Researcher: The target is dynein light chain from Papaver nudicaule.

Target sequence: MNISATGTTATKATKIRRMPSLEEAMKLATLADDLNVTVRSASMHVAMQQKAFLIARNLLAVDKSNKIVKPTPTQIALAIKKEFDASYGPAWHCIVGKSFGSFVTHSPGGFLYFSIDNLSLLLFKTEVQPVIQ

Starting antibody Fv, with heavy (HC) and light (LC) chains each numbered sequentially: VH: EVQLVQSGAEVKKPGESLKISCQAFGYSSGFNVIEWIRQMPGQGLEWIGLIVTFYSLSNYNENFKGQATLSADKSSSTAYLQWSSLKASDTAMYFCARVTRRALLGRLESYWGQGTMVTVSS VL: DVVMTQTPLSLPVTPGEPASISCTSGQSLVDSNGNTWLHWYLQKPGQSPKLLIYKVSNRQSGVPDRFSGSGSGTDFTLKISRVEAEDVGVYFCSQLSLLPWTFGQGTKLEIK

This is the structural model for those sequences.
Amino acid sequence: MNISATGTTATKATKIRRMPSLEEAMKLATLADDLNVTVRSASMHVAMQQKAFLIARNLLAVDKSNKIVKPTPTQIALAIKKEFDASYGPAWHCIVGKSFGSFVTHSPGGFLYFSIDNLSLLLFKTEVQPVIQ
Amino acid sequence: EVQLVQSGAEVKKPGESLKISCQAFGYSSGFNVIEWIRQMPGQGLEWIGLIVTFYSLSNYNENFKGQATLSADKSSSTAYLQWSSLKASDTAMYFCARVTRRALLGRLESYWGQGTMVTVSS
Amino acid sequence: DVVMTQTPLSLPVTPGEPASISCTSGQSLVDSNGNTWLHWYLQKPGQSPKLLIYKVSNRQSGVPDRFSGSGSGTDFTLKISRVEAEDVGVYFCSQLSLLPWTFGQGTKLEIK
Repeated sequence: MNISATGTTATKATKIRRMPSLEEAMKLATLADDLNVTVRSASMHVAMQQKAFLIARNLLAVDKSNKIVKPTPTQIALAIKKEFDASYGPAWHCIVGKSFGSFVTHSPGGFLYFSIDNLSLLLFKTEVQPVIQ
Repeated sequence: EVQLVQSGAEVKKPGESLKISCQAFGYSSGFNVIEWIRQMPGQGLEWIGLIVTFYSLSNYNENFKGQATLSADKSSSTAYLQWSSLKASDTAMYFCARVTRRALLGRLESYWGQGTMVTVSS
Repeated sequence: DVVMTQTPLSLPVTPGEPASISCTSGQSLVDSNGNTWLHWYLQKPGQSPKLLIYKVSNRQSGVPDRFSGSGSGTDFTLKISRVEAEDVGVYFCSQLSLLPWTFGQGTKLEIK
């Protein structure tokens, strides 16, 4: 089958995973820079990445009552995972640490690997299938 | 701390192509946007373009569209400048740079590579 | 493109005396948040440009207080209250408010 027929199918797939415009990418990069975020790898809509960056920065920010309690990496991971499950549907997974190796399979549009300050965050989605009995 | 290290000086002939690398060190630094600037001998600074590394999306100075190509390899934190069909007038020092706004600190961070001298002669 | 015009282009100075460099932009550099992204760089012979002053008047860490920046809108000035031999080089103003990133032509400061 030639490109014309697969082009129609590819158009539907491209619609699911849309590349941002340069303007959108620059806005995202500017936000990342402002939040001390470095994007290492992403397959995710711009708005979703912005949400992840803001959640992470808010969790690490000193509140007005001073730094009495700092969240652990696990608490950060749980908060982000829960928010993404609520906003975008299950099943999201999040790993947070200073240094780790990883290799994962993820849903299209459901992958973000970034660092904020000295922490690395891996956020990805897998497809949930009903248990059929 | 961020450090940008560029590939070494090159001597080229007219019509040849060029590929310069710019590798970022400083793991938590902003490697989101890399800028490229050139400086012809005894002259000022010319912006070539930028690349948003995590999307491989580039914006070019119109004077260099069709000649310059920017790319990035995220696994090695390296950005590249390619230049097709070099002319003697492309003899210049080529810099990569990273400019980062720190909103909470109200300051600008500006990191430049050491430069790559490219000499194009017959 | 935002044109940045520097004067003078050549600035011979006797050590110990003041120096002043003017930079004008073809349009306002004030963004919607009130920030003015006008910066000054010094390029010493054989080196990359190094940031001296950011956002009009803020000295970068390690820059002596004899350097000062001022201005607003489209007109900006870099002043050196007492020039020293180590200040030799080319000074550039630059703007990062709009793409493309543009620079003044440069001012070559030399000791007489």

Modeller: Every structure, and every gain, loss or lack of change in binding, is a computational estimate rather than a measurement.

Researcher: What does the first trial, HC V33P/L57I/L105R, do?

Modeller: Predicted binding is reduced. The pose shifts: HC I57 adds target M19 to leucine's contacts, P20 and L22, and HC R105 hydrogen-bonds to target D34. However, HC P33 loses valine's faint touch on target A29, and HC T100 leaves target D33. No single replacement can be blamed, and the starting design remains the parent.

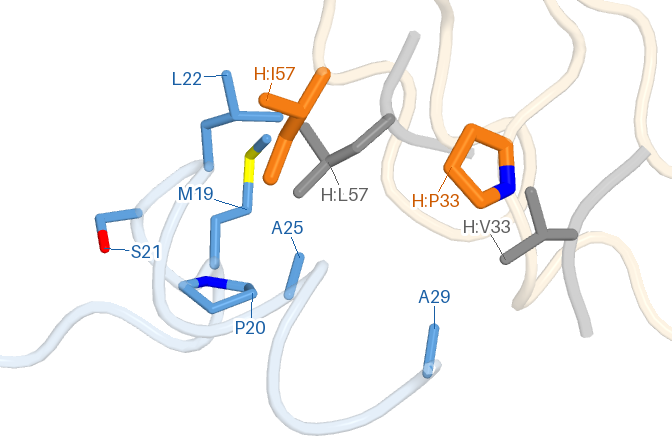
HC L57I and V33P near target M19, P20, L22 and A29, with old side chains gray, new ones orange and target residues blue. In every panel, a dashed line is a polar contact in that particular model; the text goes by what most predictions agree on, which may be fewer bonds.

Researcher: And HC Y27W/L50I/Y55F?

Modeller: The trial is predicted to weaken binding. HC position 27 stays unengaged, and position 50 still lies against target M26. In CDR-H2, F55 retains hydrophobic packing but lacks the hydroxyl for tyrosine's hydrogen bonds to target Q49 and the M44 backbone, a possible cost.

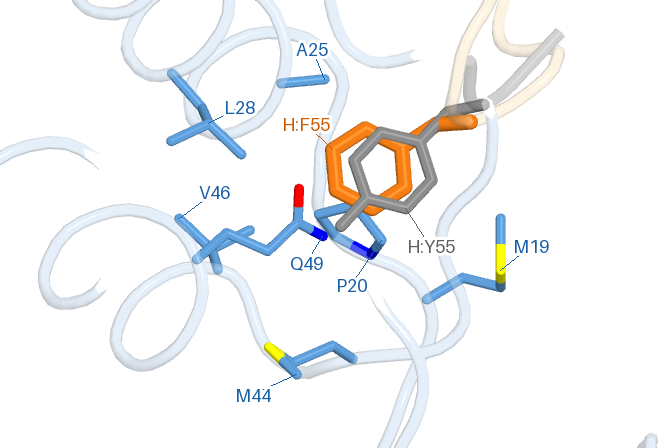
HC Y55F with target M19, P20, A25, L28, M44, V46 and Q49.

Researcher: What about HC Y55N/T100R/R101H?

Modeller: Predicted binding is essentially unchanged, so the parent stays. HC N55 gives up tyrosine's contacts, merely grazing target A25, and HC H101 makes little contact. In a shifted pose, HC R100 hydrogen-bonds to target N36 and HC R102 to the target D34 backbone. These CDR-H3 bonds may offset what the tyrosine supplied.

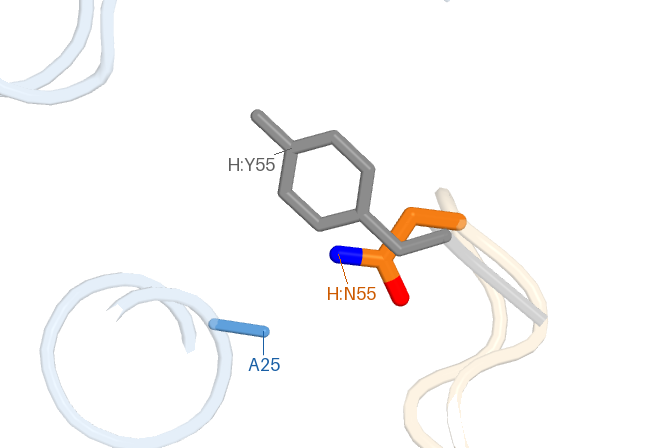
HC Y55N near target A25, with the old binder overlaid on the new pose.

Researcher: How does HC Y27V/L50Y/S58D fare?

Modeller: It brings a large predicted loss, which the contacts do little to explain. HC V27 is unengaged, HC Y50 packs against target M26 as leucine did, and HC D58 skims target L22. A bulkier ring or a charge may suit this hydrophobic surface poorly.

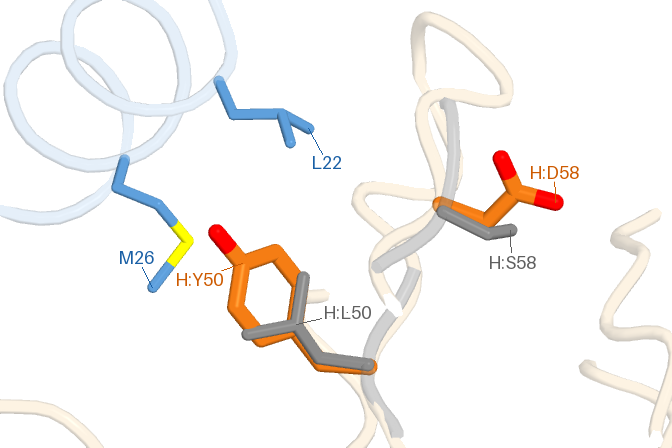
HC L50Y and S58D near target L22 and M26, with the old binder overlaid on the new pose.

Researcher: Next is HC I34L/L105R with LC N35D.

Modeller: Predicted binding is improved, and this becomes the parent. None of these positions contacts the target consistently, before or after. An indirect effect on loop shape or charge is possible, but the contacts offer no explanation.

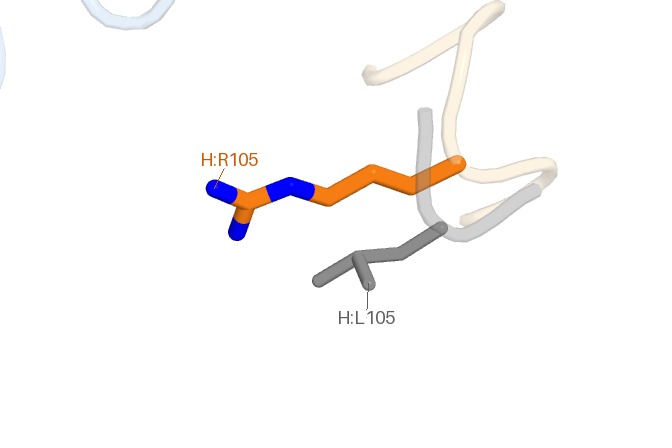
HC L105R, with no target residue close enough to draw.

Researcher: What comes of HC L108F with LC W37Y?

Modeller: Predicted binding stays about level. Neither the old nor the new side chains hold a contact with the target, and neither replacement is kept.

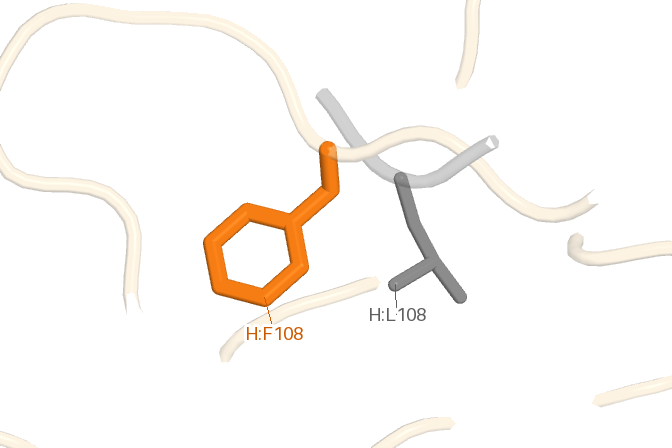
HC L108F, with no target residue within drawing range.

Researcher: And HC V33D/F54Y/L57V?

Modeller: Predicted binding is sharply reduced, and no reliable pose emerges. In the parent, HC V33 brushes target A29, HC F54 sits against target L28, A29 and V39, and HC L57 meets target M19 and L22. Adding a charge and a hydroxyl while shortening the leucine could spoil that nonpolar fit, though the new contacts are unknown.

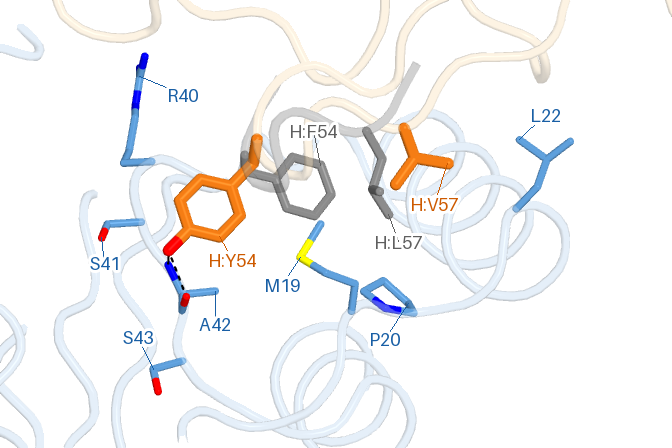
HC F54Y and L57V with target M19, P20, L22 and R40 through S43.

Researcher: What happens with HC T100I/A103P?

Modeller: This pair is predicted to strengthen binding and is carried forward. HC I100 packs against target D33, where the parent's threonine had no stable contact. HC P103 rests on target T30 and D34, whereas alanine only grazed D34. Proline may also stiffen CDR-H3. Meanwhile, LC L99 and W101 gain contact with target L22 and M26, respectively.

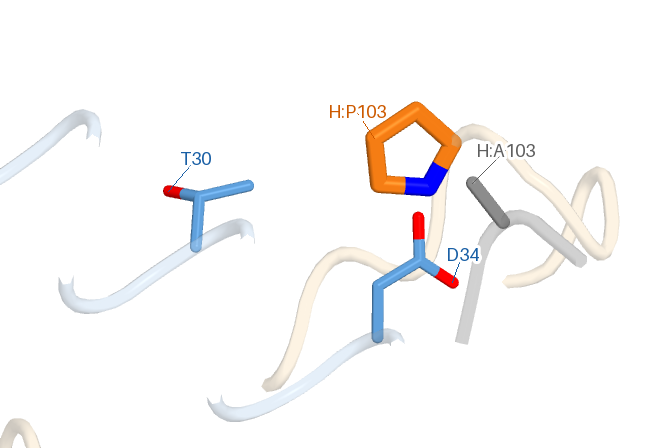
HC A103P beside target T30 and D34.

Researcher: How about HC N32I/L57A/P103H?

Modeller: The result is a large predicted loss. Isoleucine cannot reproduce HC N32's hydrogen bonds to target D33 and the V37 and V39 backbone. HC H103 bonds to target D34 through its backbone but loses T30. As the pose moves, HC A57 meets target L22, while HC F54 leaves target L28 and A29. Any of these changes could contribute.

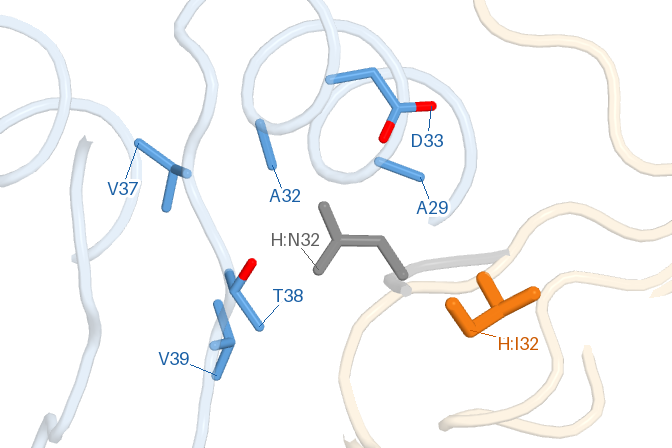
HC N32I with target A29, A32, D33, V37, T38 and V39.

Researcher: What does HC V33P/L57I with LC P100Q give?

Modeller: A predicted gain, making it the new parent. HC P33 packs against target M26 and A29, which valine only brushed, and HC I57 turns glancing contacts into packing on target M19, P20 and L22. LC Q100 stays unengaged. The pose shifts and HC N32 loses its hydrogen bonds, but CDR-H1 forms others: HC Y27 to target D33, and the HC S28 and S29 backbones to target T38 and V39. Both HC replacements appeared in the unsuccessful first trial, so their value seems to depend on the surrounding sequence.

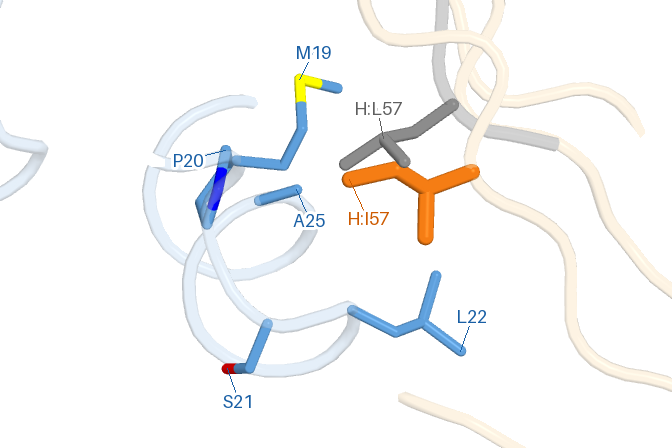
HC L57I beside target M19, P20, S21, L22 and A25.

Researcher: And HC Y27K/S29H/F31Q?

Modeller: Predicted binding is reduced. HC K27 loses tyrosine's bond to target D33, and HC H29 loses the backbone pairing with target V39. HC F31 lay against target L28, A29, A32, V39 and F53, whereas glutamine retains only A29 and V39. A polar side chain probably fills this hydrophobic patch less well.

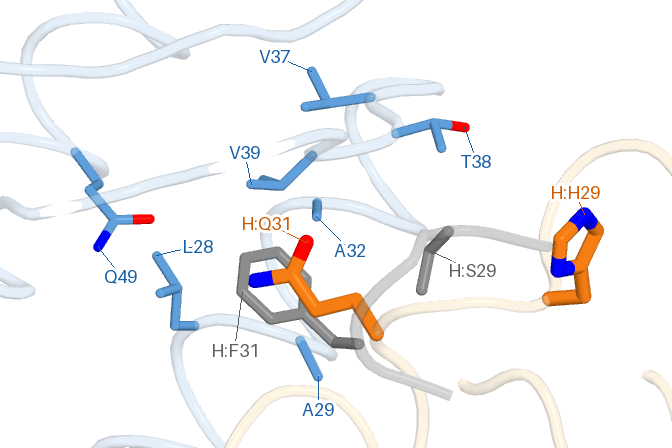
HC F31Q and S29H with target L28, A29, A32, V37, T38, V39 and Q49.

Researcher: What about HC S29L with LC L98I?

Modeller: These are predicted to weaken binding greatly. LC I98 keeps target M26 and trades K27 for E23. HC L29 loses the backbone bond to target V39, and the neighbouring HC Y27 and S28 bonds also disappear. The larger side chain may keep CDR-H1 from lying along the target strand.

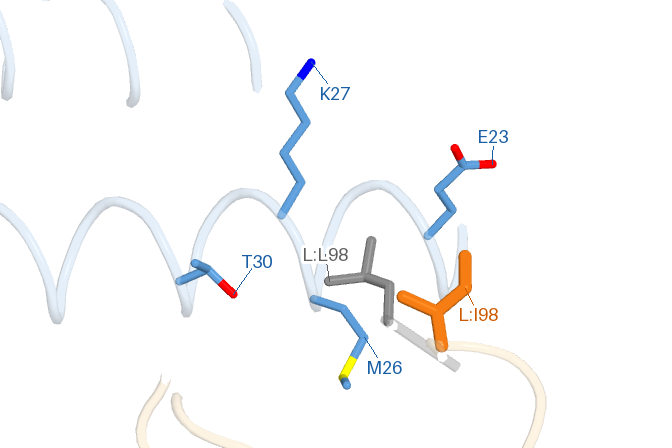
LC L98I with target E23, M26, K27 and T30.

Researcher: How does HC Y27D/S29R with LC L99D compare?

Modeller: It gives a predicted loss. HC D27 loses contact with target D33, which could repel it, and HC R29 skims the strand without bonding to target V39. LC D99 only brushes target L22, giving up leucine's packing on L22, E23 and M26. HC R105 also ends up near the like-charged target R57.

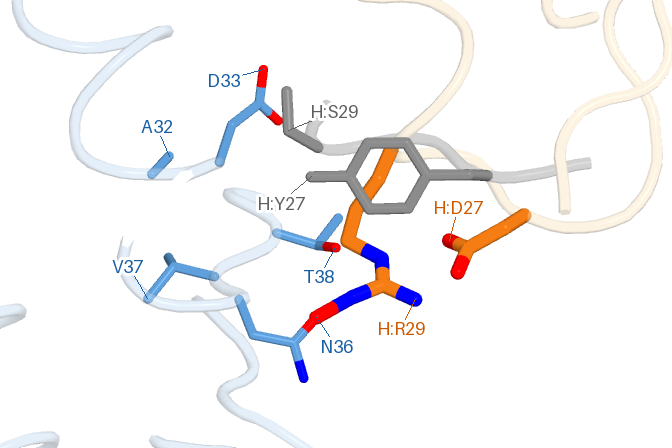
HC S29R and Y27D with target A32, D33, N36, V37 and T38.

Researcher: And HC G30P/F31W with LC L98S?

Modeller: Predicted binding is reduced. HC P30 and W31 make no lasting contact, and the CDR-H1 bonds to target D33, T38 and V39 vanish. The loop may need glycine's flexibility, or tryptophan may be too large. LC S98 only grazes target M26, where leucine packed against M26 and K27.

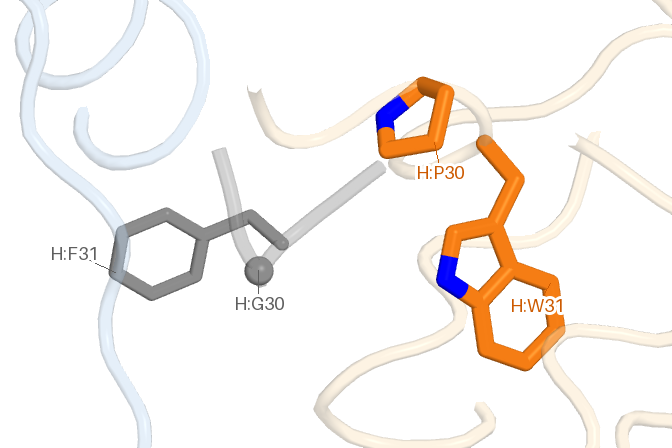
HC F31W and G30P, with the old binder overlaid on the new pose and no target residue close enough to draw.

Researcher: Which design is best overall?

Modeller: The one from the tenth trial, carrying HC V33P/I34L/L57I/T100I/A103P/L105R and LC N35D/P100Q. Its predicted binding is greatly improved over the start, with a confidently modelled interface.

Final sequence: VH: EVQLVQSGAEVKKPGESLKISCQAFGYSSGFNPLEWIRQMPGQGLEWIGLIVTFYSISNYNENFKGQATLSADKSSSTAYLQWSSLKASDTAMYFCARVIRRPLRGRLESYWGQGTMVTVSS VL: DVVMTQTPLSLPVTPGEPASISCTSGQSLVDSNGDTWLHWYLQKPGQSPKLLIYKVSNRQSGVPDRFSGSGSGTDFTLKISRVEAEDVGVYFCSQLSLLQWTFGQGTKLEIK

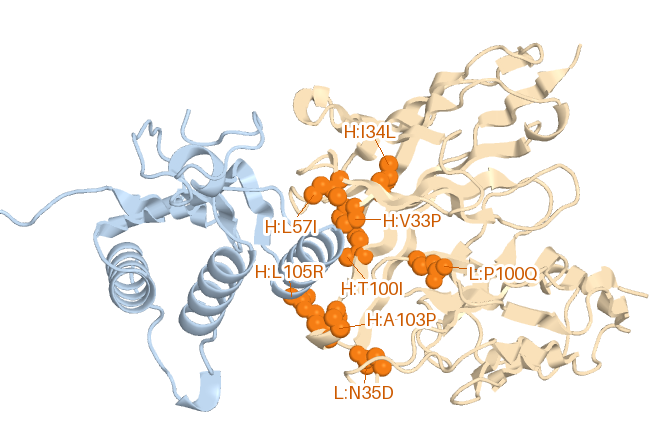
The final complex, with the target pale blue, the binder pale orange and side chains that differ from the start as orange spheres.

Researcher: What does this target want from a binder?

Modeller: The predictions favor hydrophobic cover for the target's helical face and the loop before it: HC F31 against L28, A29, A32 and F53, HC P33 and L50 against M26, HC I57 against M19, P20 and L22, and LC L98 and L99 around M26. HC F54 and Y55 add aromatic packing, although losing Y55 is tolerated in one combination.

They also favor hydrogen bonds from the HC S28 and S29 backbones to the target strand at T38 and V39. Target D33 takes a salt bridge from HC R98, a hydrogen bond from HC Y27 and packing from HC I100, while target D34 meets HC P103, L104 and R105.

In this pose, they argue against bulky residues at HC 29, replacing HC G30 or F31, and polar or acidic side chains on the hydrophobic contacts. Every trial combines replacements, so these individual preferences remain inferences.